# Side-chain changes in a minibinder against an Alicyclobacillus acyl-CoA thioesterase

This site on the Alicyclobacillus acyl-CoA thioesterase poses a mixed chemical problem. A strand offers backbone hydrogen bonds amid aliphatic side chains, while the helical surface beside it sets a tryptophan among carboxylates. A partner must cover nonpolar surface without stranding polar groups away from water.

Target sequence: MAVTQITILVRSTEIDVNGHVNNAKYLEYYEWGREDWYEQHGLPYDTLREAGVITVVARAEVDYRSPAKQNDQLTITSWVSQIGRKSFRMKQRITGTNGHLISEAVFVIVTVHPETGIPVPVPDVIAQHTN

Starting minibinder, 94 residues: SNRARPEVADGVLSVEIRVEVPLGQTQTFYYPPDVEPDRFLFVVRLRPDADGRPVVVARVSRNGAPPVDIPADTSIRVEGDKYIVTARMRVPLS

The predicted pose of the binder on its target:
């Protein structure tokens, strides 16, 4: 539960002119991984918002280790690595079908009120799951 | 391995997804079919219910909207050390 995984199938629309997944698409895959992490912890987007919280990515640090290609099945692994008062860090990794490392990333995420944008404390459900 | 098969007929996008999940685990599979003009994302998850029994959750997103639950014809069977999950979903293209 503290660590979650999703898998995706890379399609033709994901591919750049070099036959490799467009670097911007990895950010989308990471986002899906984080959405899944929240959901598995009982915090789908609507639930967070009703509790007065949305998440905003303040910083993304992404390393691209090897390319992914059309029809690859990618595994995105996600976990919370550090908890601050009004922000937290998620580490994520993308691996291929053979387990080789494709990308790894760290996201700094700020919890804010959905109407005011003012930072609020990280919800306890998130804060309890540091890996 | 996980697979997905799209079919377009009579203004309907039909998607069949097959997911292999190790026994006792949950897994979520994301499939963005190559269709136009709308961009769809299908999501199939195998998770335990309150009694610990495996259930299939099927969702779709259209054009970047948050995924929503949709009806799916699902099956779960055990083969060796895995669940084999099949989900069939249909969405109108218009």

Nothing here has been tested at the bench, and both the structures and the effects on binding are a model's predictions.

## T28→Y in the starting design

Binder T28, in strand 3, pairs its backbone with target T7, touches I6 and hydrogen-bonds to D36. With tyrosine here the variant ranks worse, and threonine stays. The model cannot place this binder reliably, so crowding by the larger ring is only a possible explanation.

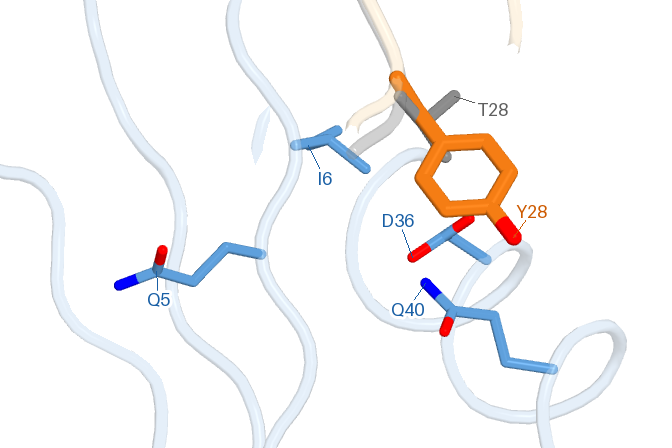
T28→Y near target Q5, I6, D36 and Q40, with the old side chain gray, the new one orange and target residues blue. Each close-up shows one of several predicted models, with close polar atoms joined by dashes; the discussion ignores those that don't recur across predictions.

## Y31→F

Further along strand 3, binder Y31 rests against target L9. Removing its hydroxyl is predicted to strengthen binding greatly, and F31 is carried forward.

The ring now touches target R11 as well as L9. Binder N2 gains a hydrogen bond to target Q73, while binder P32 and D34 lose packing against R11, and D34 its salt bridge. Phenylalanine may settle better against nonpolar surface with no hydroxyl to satisfy, though the wider rearrangement could also matter.

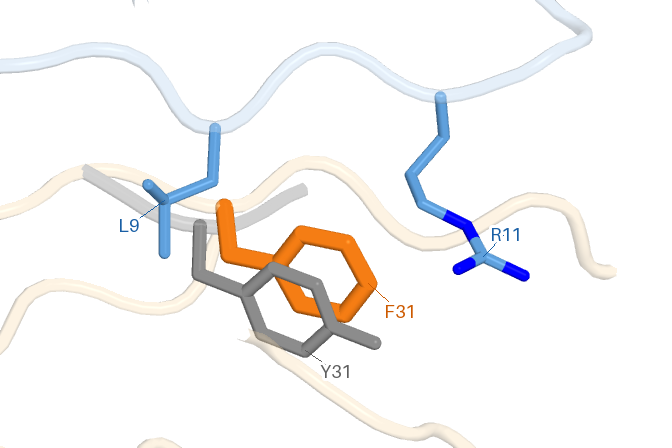
Y31→F with target L9 and R11.

## A4→I

Binder A4, in strand 1, also touches target L9. Isoleucine makes a poorer predicted binder than the best design so far and is dropped. It contacts target R11 instead of L9, and binder D34 regains its salt bridge to R11. The branched side chain may not fit where the methyl group sits.

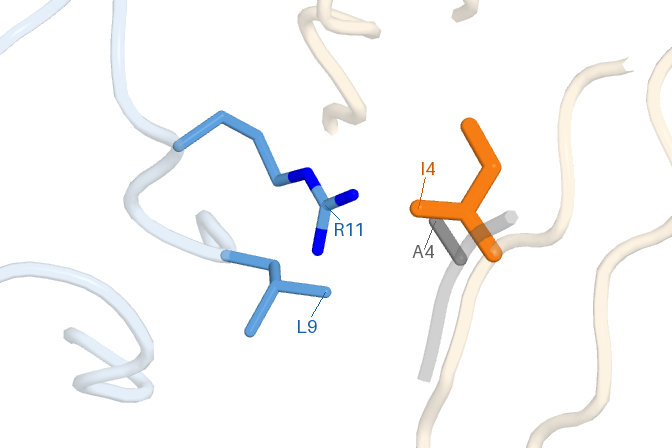
A4→I with target L9 and R11.

## Y30→D

Binder Y30 lies against target I6, I8 and W32 while its backbone pairs with T7 and L9. Aspartate ranks far lower, so tyrosine remains. No dependable complex emerges, plausibly because a short, charged group covers this nonpolar patch poorly and is costly to take out of water.

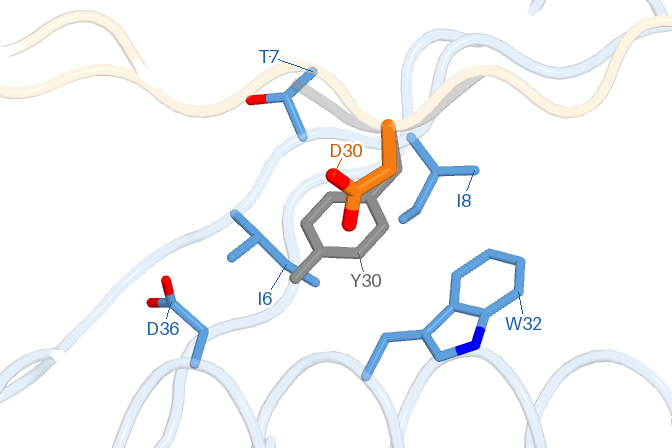
Y30→D laid onto the earlier design's pose, with target I6, T7, I8, W32 and D36.

## L41→Q

From strand 4, binder L41 meets target W32. The glutamine variant is less likely to bind, by the model, and is set aside. Q41 still reaches W32, and binder T28 regains contact with target I6. The likely cost lies in contact quality, since an amide is a less hydrophobic partner for the indole ring.

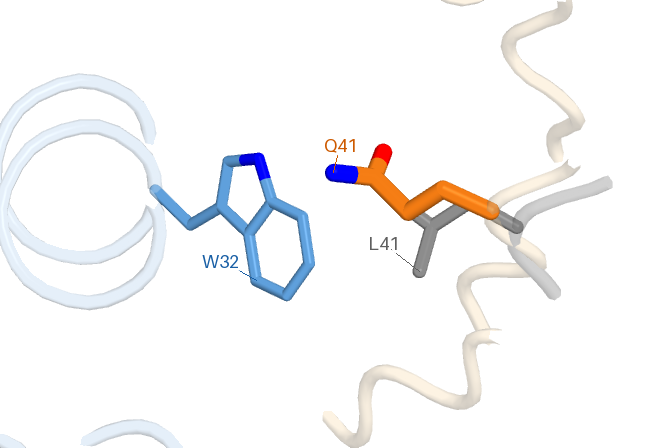
L41→Q with target W32.

## A4→L

Leucine replaces binder A4, the small neighbor of target L9. This variant ranks far worse than the best design so far. L4 only grazes target L9 and R11, although binder T28 picks up target I6. As with isoleucine, added bulk seems to spoil the close approach to L9.

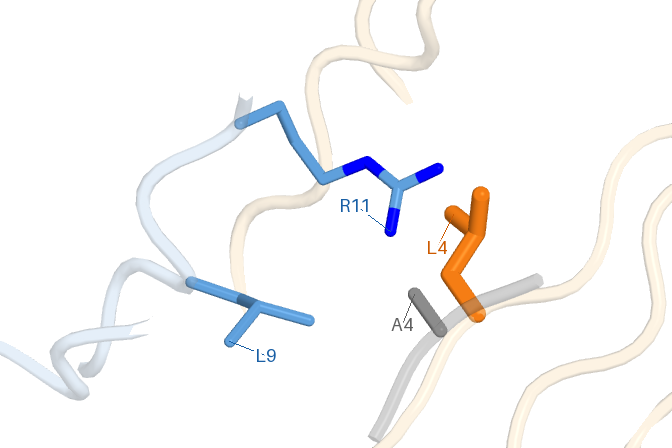
A4→L with target L9 and R11.

## A4→W

Binder A4 next trades its methyl group beside target L9 for an indole. The change is predicted to weaken binding sharply, and alanine stays. The binder's placement becomes uncertain, but the three substitutions together suggest that room is limited here.

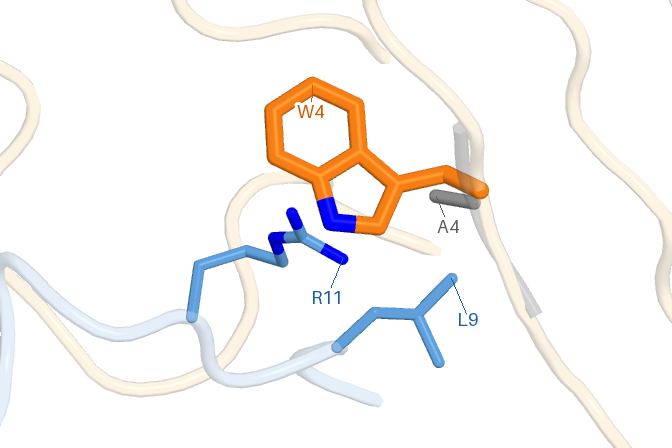
A4→W laid onto the earlier design's pose, with target L9 and R11.

## R39→E

Binder R39, in a loop, forms a salt bridge with target E28 but also sits near the positive charge of target K25. Reversing its charge gives a far poorer predicted binder, so arginine is retained. The model finds no convincing arrangement for the pair. Replacing attraction to E28 with repulsion probably outweighs any benefit near K25.

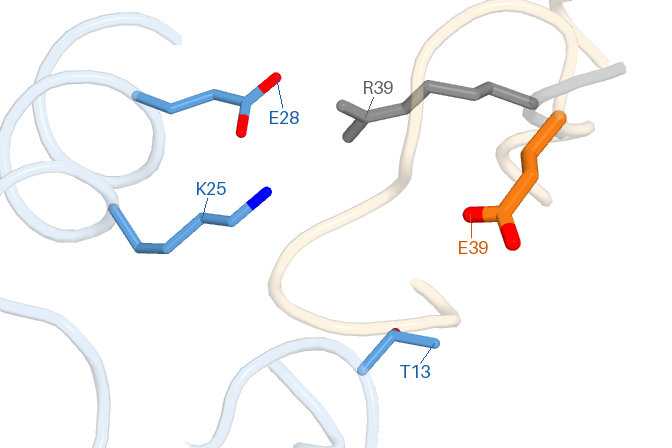
R39→E laid onto the earlier design's pose, with target T13, K25 and E28.

## T28→Y alongside F31

In the best design so far, binder T28 contacts only target T7, backbone to backbone. Tyrosine in this setting ranks far lower and is discarded. Again the complex is unresolved. Both results fit a preference for a compact, β-branched residue that supports the strand.

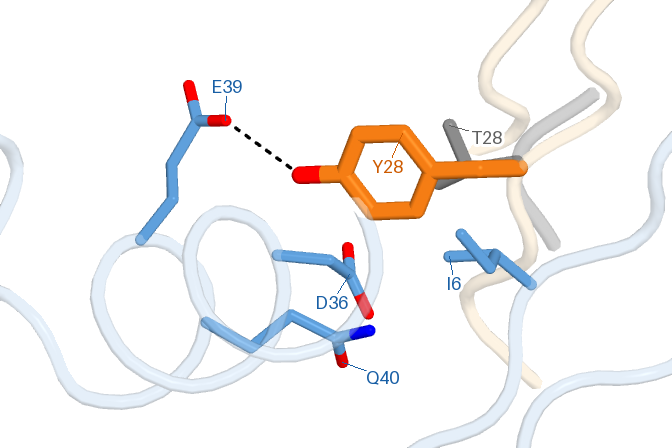
T28→Y with target I6, D36, E39 and Q40.

## D34→K

Binder D34, in the loop after strand 3, hydrogen-bonds to target S12 and leans on T13. Lysine ranks better and joins F31 in the best design so far.

K34 keeps the T13 contact without the hydrogen bond, and binder R39 no longer lies close to target K25. The gain may therefore be indirect, with a shift in the loop easing repulsion between like charges.

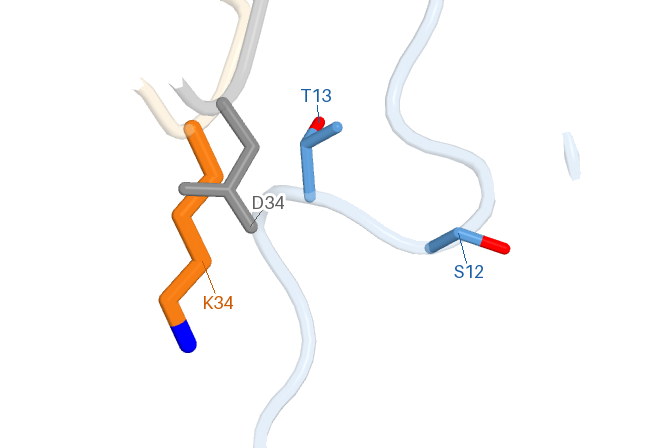
D34→K with target S12 and T13.

## N2→S

Near the binder's amino terminus, N2 hydrogen-bonds to target Q73. With serine, the design is much less likely to bind, by the model, and asparagine is kept. S2 also hydrogen-bonds to Q73, so the contacts do not explain the drop.

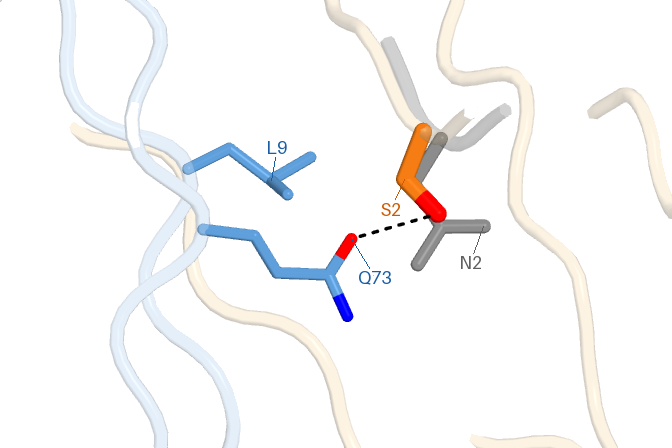
N2→S with target L9 and Q73.

## F29→D

Binder F29, in strand 3, covers target T7 and L9. Aspartate ranks far worse and is not adopted. The variant has no trustworthy docked structure. Losing the ring likely removes nonpolar cover, and aspartate is also a poor strand former.

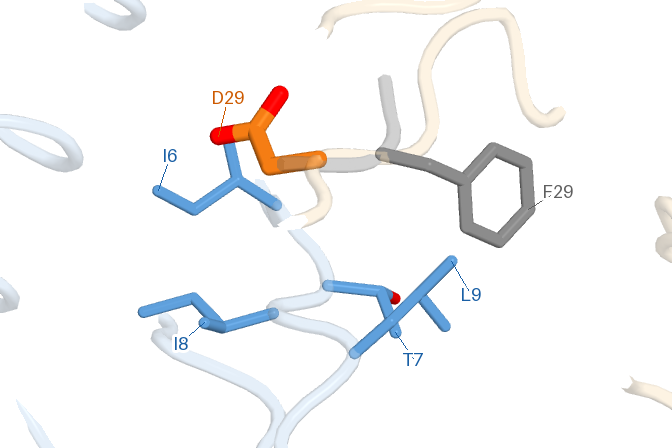
F29→D laid onto the earlier design's pose, with target I6, T7, I8 and L9.

## V19→I

Binder V19, in strand 2, makes only glancing contact with target L9, and isoleucine adds a single carbon. The change is predicted to weaken binding greatly, so valine stays. The binding geometry is uncertain, and so faint a contact cannot explain the result. The binder's own packing may be disturbed.

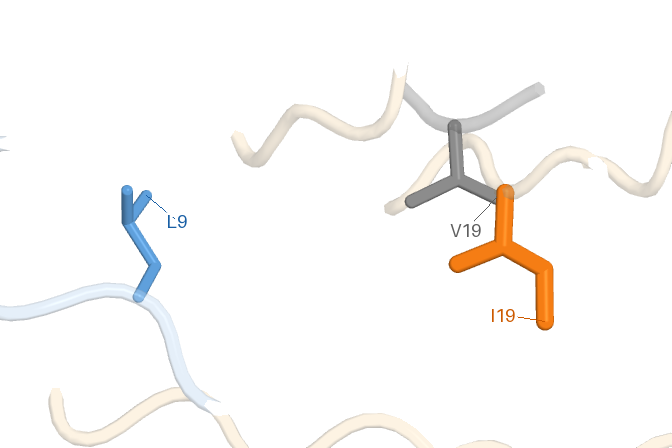
V19→I with target L9.

## I17→W

On the same strand, binder I17 just brushes target L9. The tryptophan variant ranks far lower and is dropped. The model settles on no clear placement, perhaps because the large ring distorts the sheet that presents strand 3.

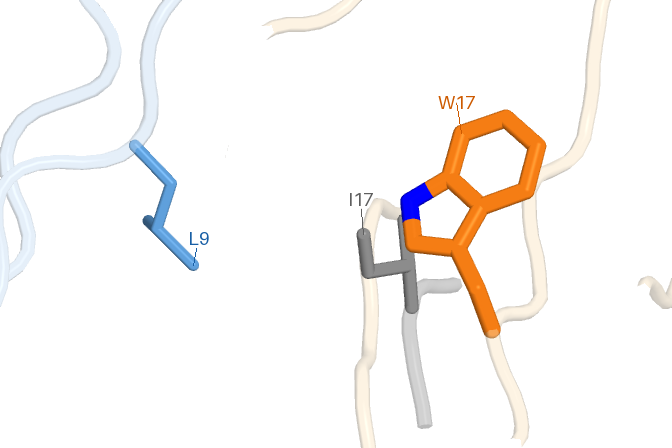
I17→W with target L9.

## K34→S

Binder K34 rests on target T13. Shortening it to serine yields a poorer predicted binder, and lysine remains. S34 keeps that contact and adds a hydrogen bond to T13, but binder P32 loses target E14, and binder R39 is again near target K25. These shifts may cost more than the new bond returns.

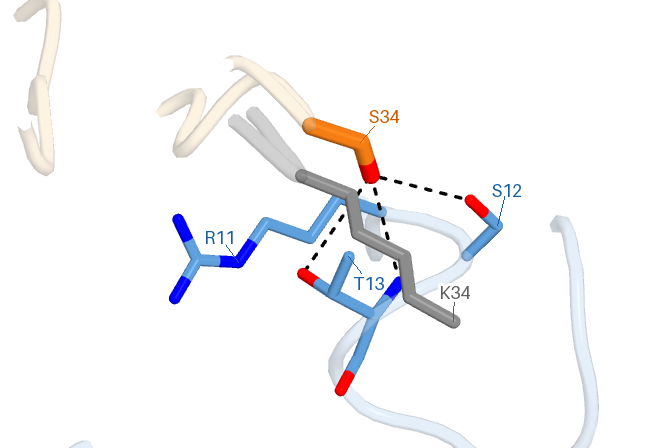
K34→S with target R11, S12 and T13.

## F29→L

Leucine offers a smaller nonpolar alternative to binder F29, which spans target T7 and L9. It ranks worse, leaving phenylalanine in place. L29 reaches only L9, while binder T28 gains target I6 and binder R39 approaches target K25. Taken with the aspartate result, this suggests that both hydrophobicity and the ring's breadth matter.

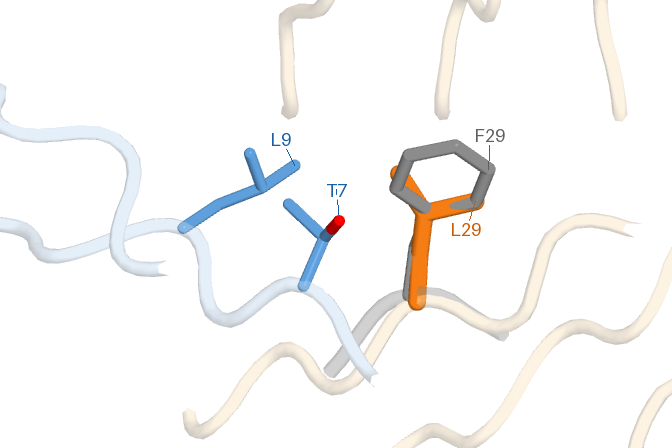
F29→L with target T7 and L9.

## Y30→M

Methionine replaces the ring of binder Y30, which contacts target I6, I8 and W32. The variant ranks higher, and M30 is carried forward with F31 and K34.

M30 retains target I6 and W32 and the backbone bonds to T7 and L9. It gives up I8, which binder P32 now touches. Binder T28 gains target I6, while binder F29 loses target L9. A flexible nonpolar chain may let its neighbors settle more closely around the patch.

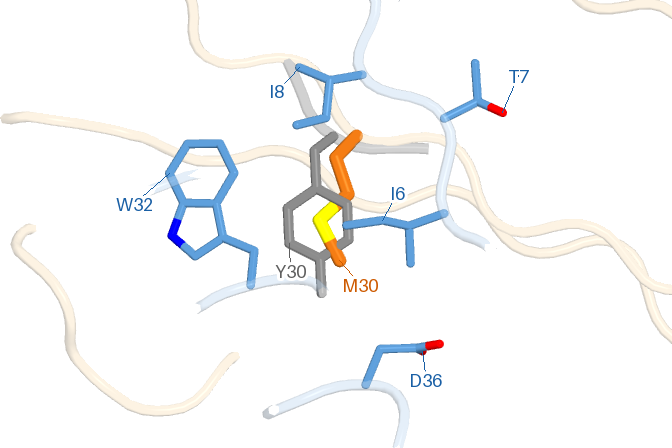
Y30→M with target I6, T7, I8, W32 and D36.

## M30→N

Binder M30, lying against target I6 and W32, becomes asparagine. This is a far poorer predicted binder, so methionine stays.

The backbone pairing survives, but N30 touches target I8 in place of I6 and W32. Binder F31 loses target T13, and binder P32 loses target I8 and E14. Like aspartate, asparagine is probably too short and polar for a patch that tyrosine and methionine can cover.

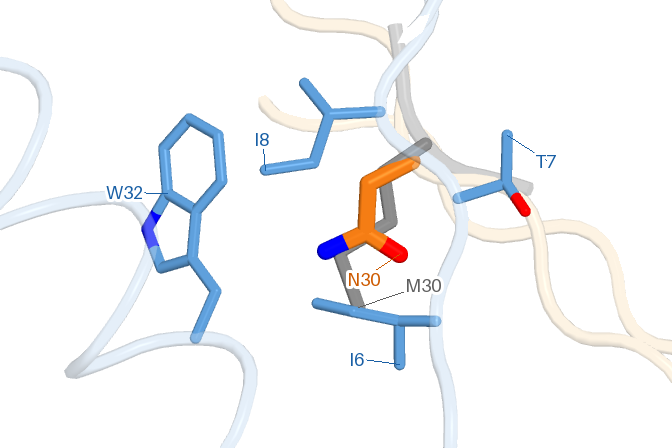
M30→N with target I6, T7, I8 and W32.

## The resulting design

The best design overall combines Y31→F, D34→K and Y30→M. It ranks far better than the start, and the model is confident in its interface.

Final sequence: SNRARPEVADGVLSVEIRVEVPLGQTQTFMFPPKVEPDRFLFVVRLRPDADGRPVVVARVSRNGAPPVDIPADTSIRVEGDKYIVTARMRVPLS

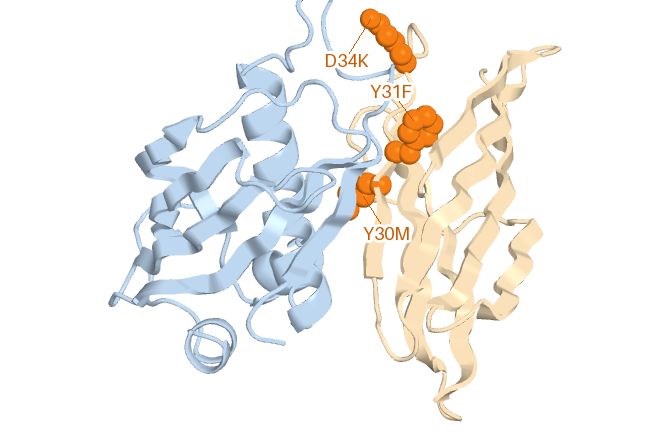
The whole final complex, with the target pale blue, the binder pale orange and side chains that differ from the start as orange spheres.

## What this target wants from a binder

The predictions favor a strand paired with target T7 and L9 through the backbone of binder positions 28 and 30. Along it they favor compact threonine at 28, phenylalanine at 29 and 31, and a long nonpolar side chain at 30 reaching target I6 and W32. Binder P32 and L41 extend the cover over W32, and small A4 fits beside target L9.

Around this center, binder R39, R45 and R59 form modelled salt bridges with target E28, D36 and E39, respectively, though only R39 is probed by a change. Lysine is preferred at binder position 34 and, for unclear reasons, asparagine at 2.

In the binder, the predictions argue against extra bulk at 4, 17, 19 and 28, short polar or charged groups at 29 and 30, an amide at 41 and a negative charge at 39.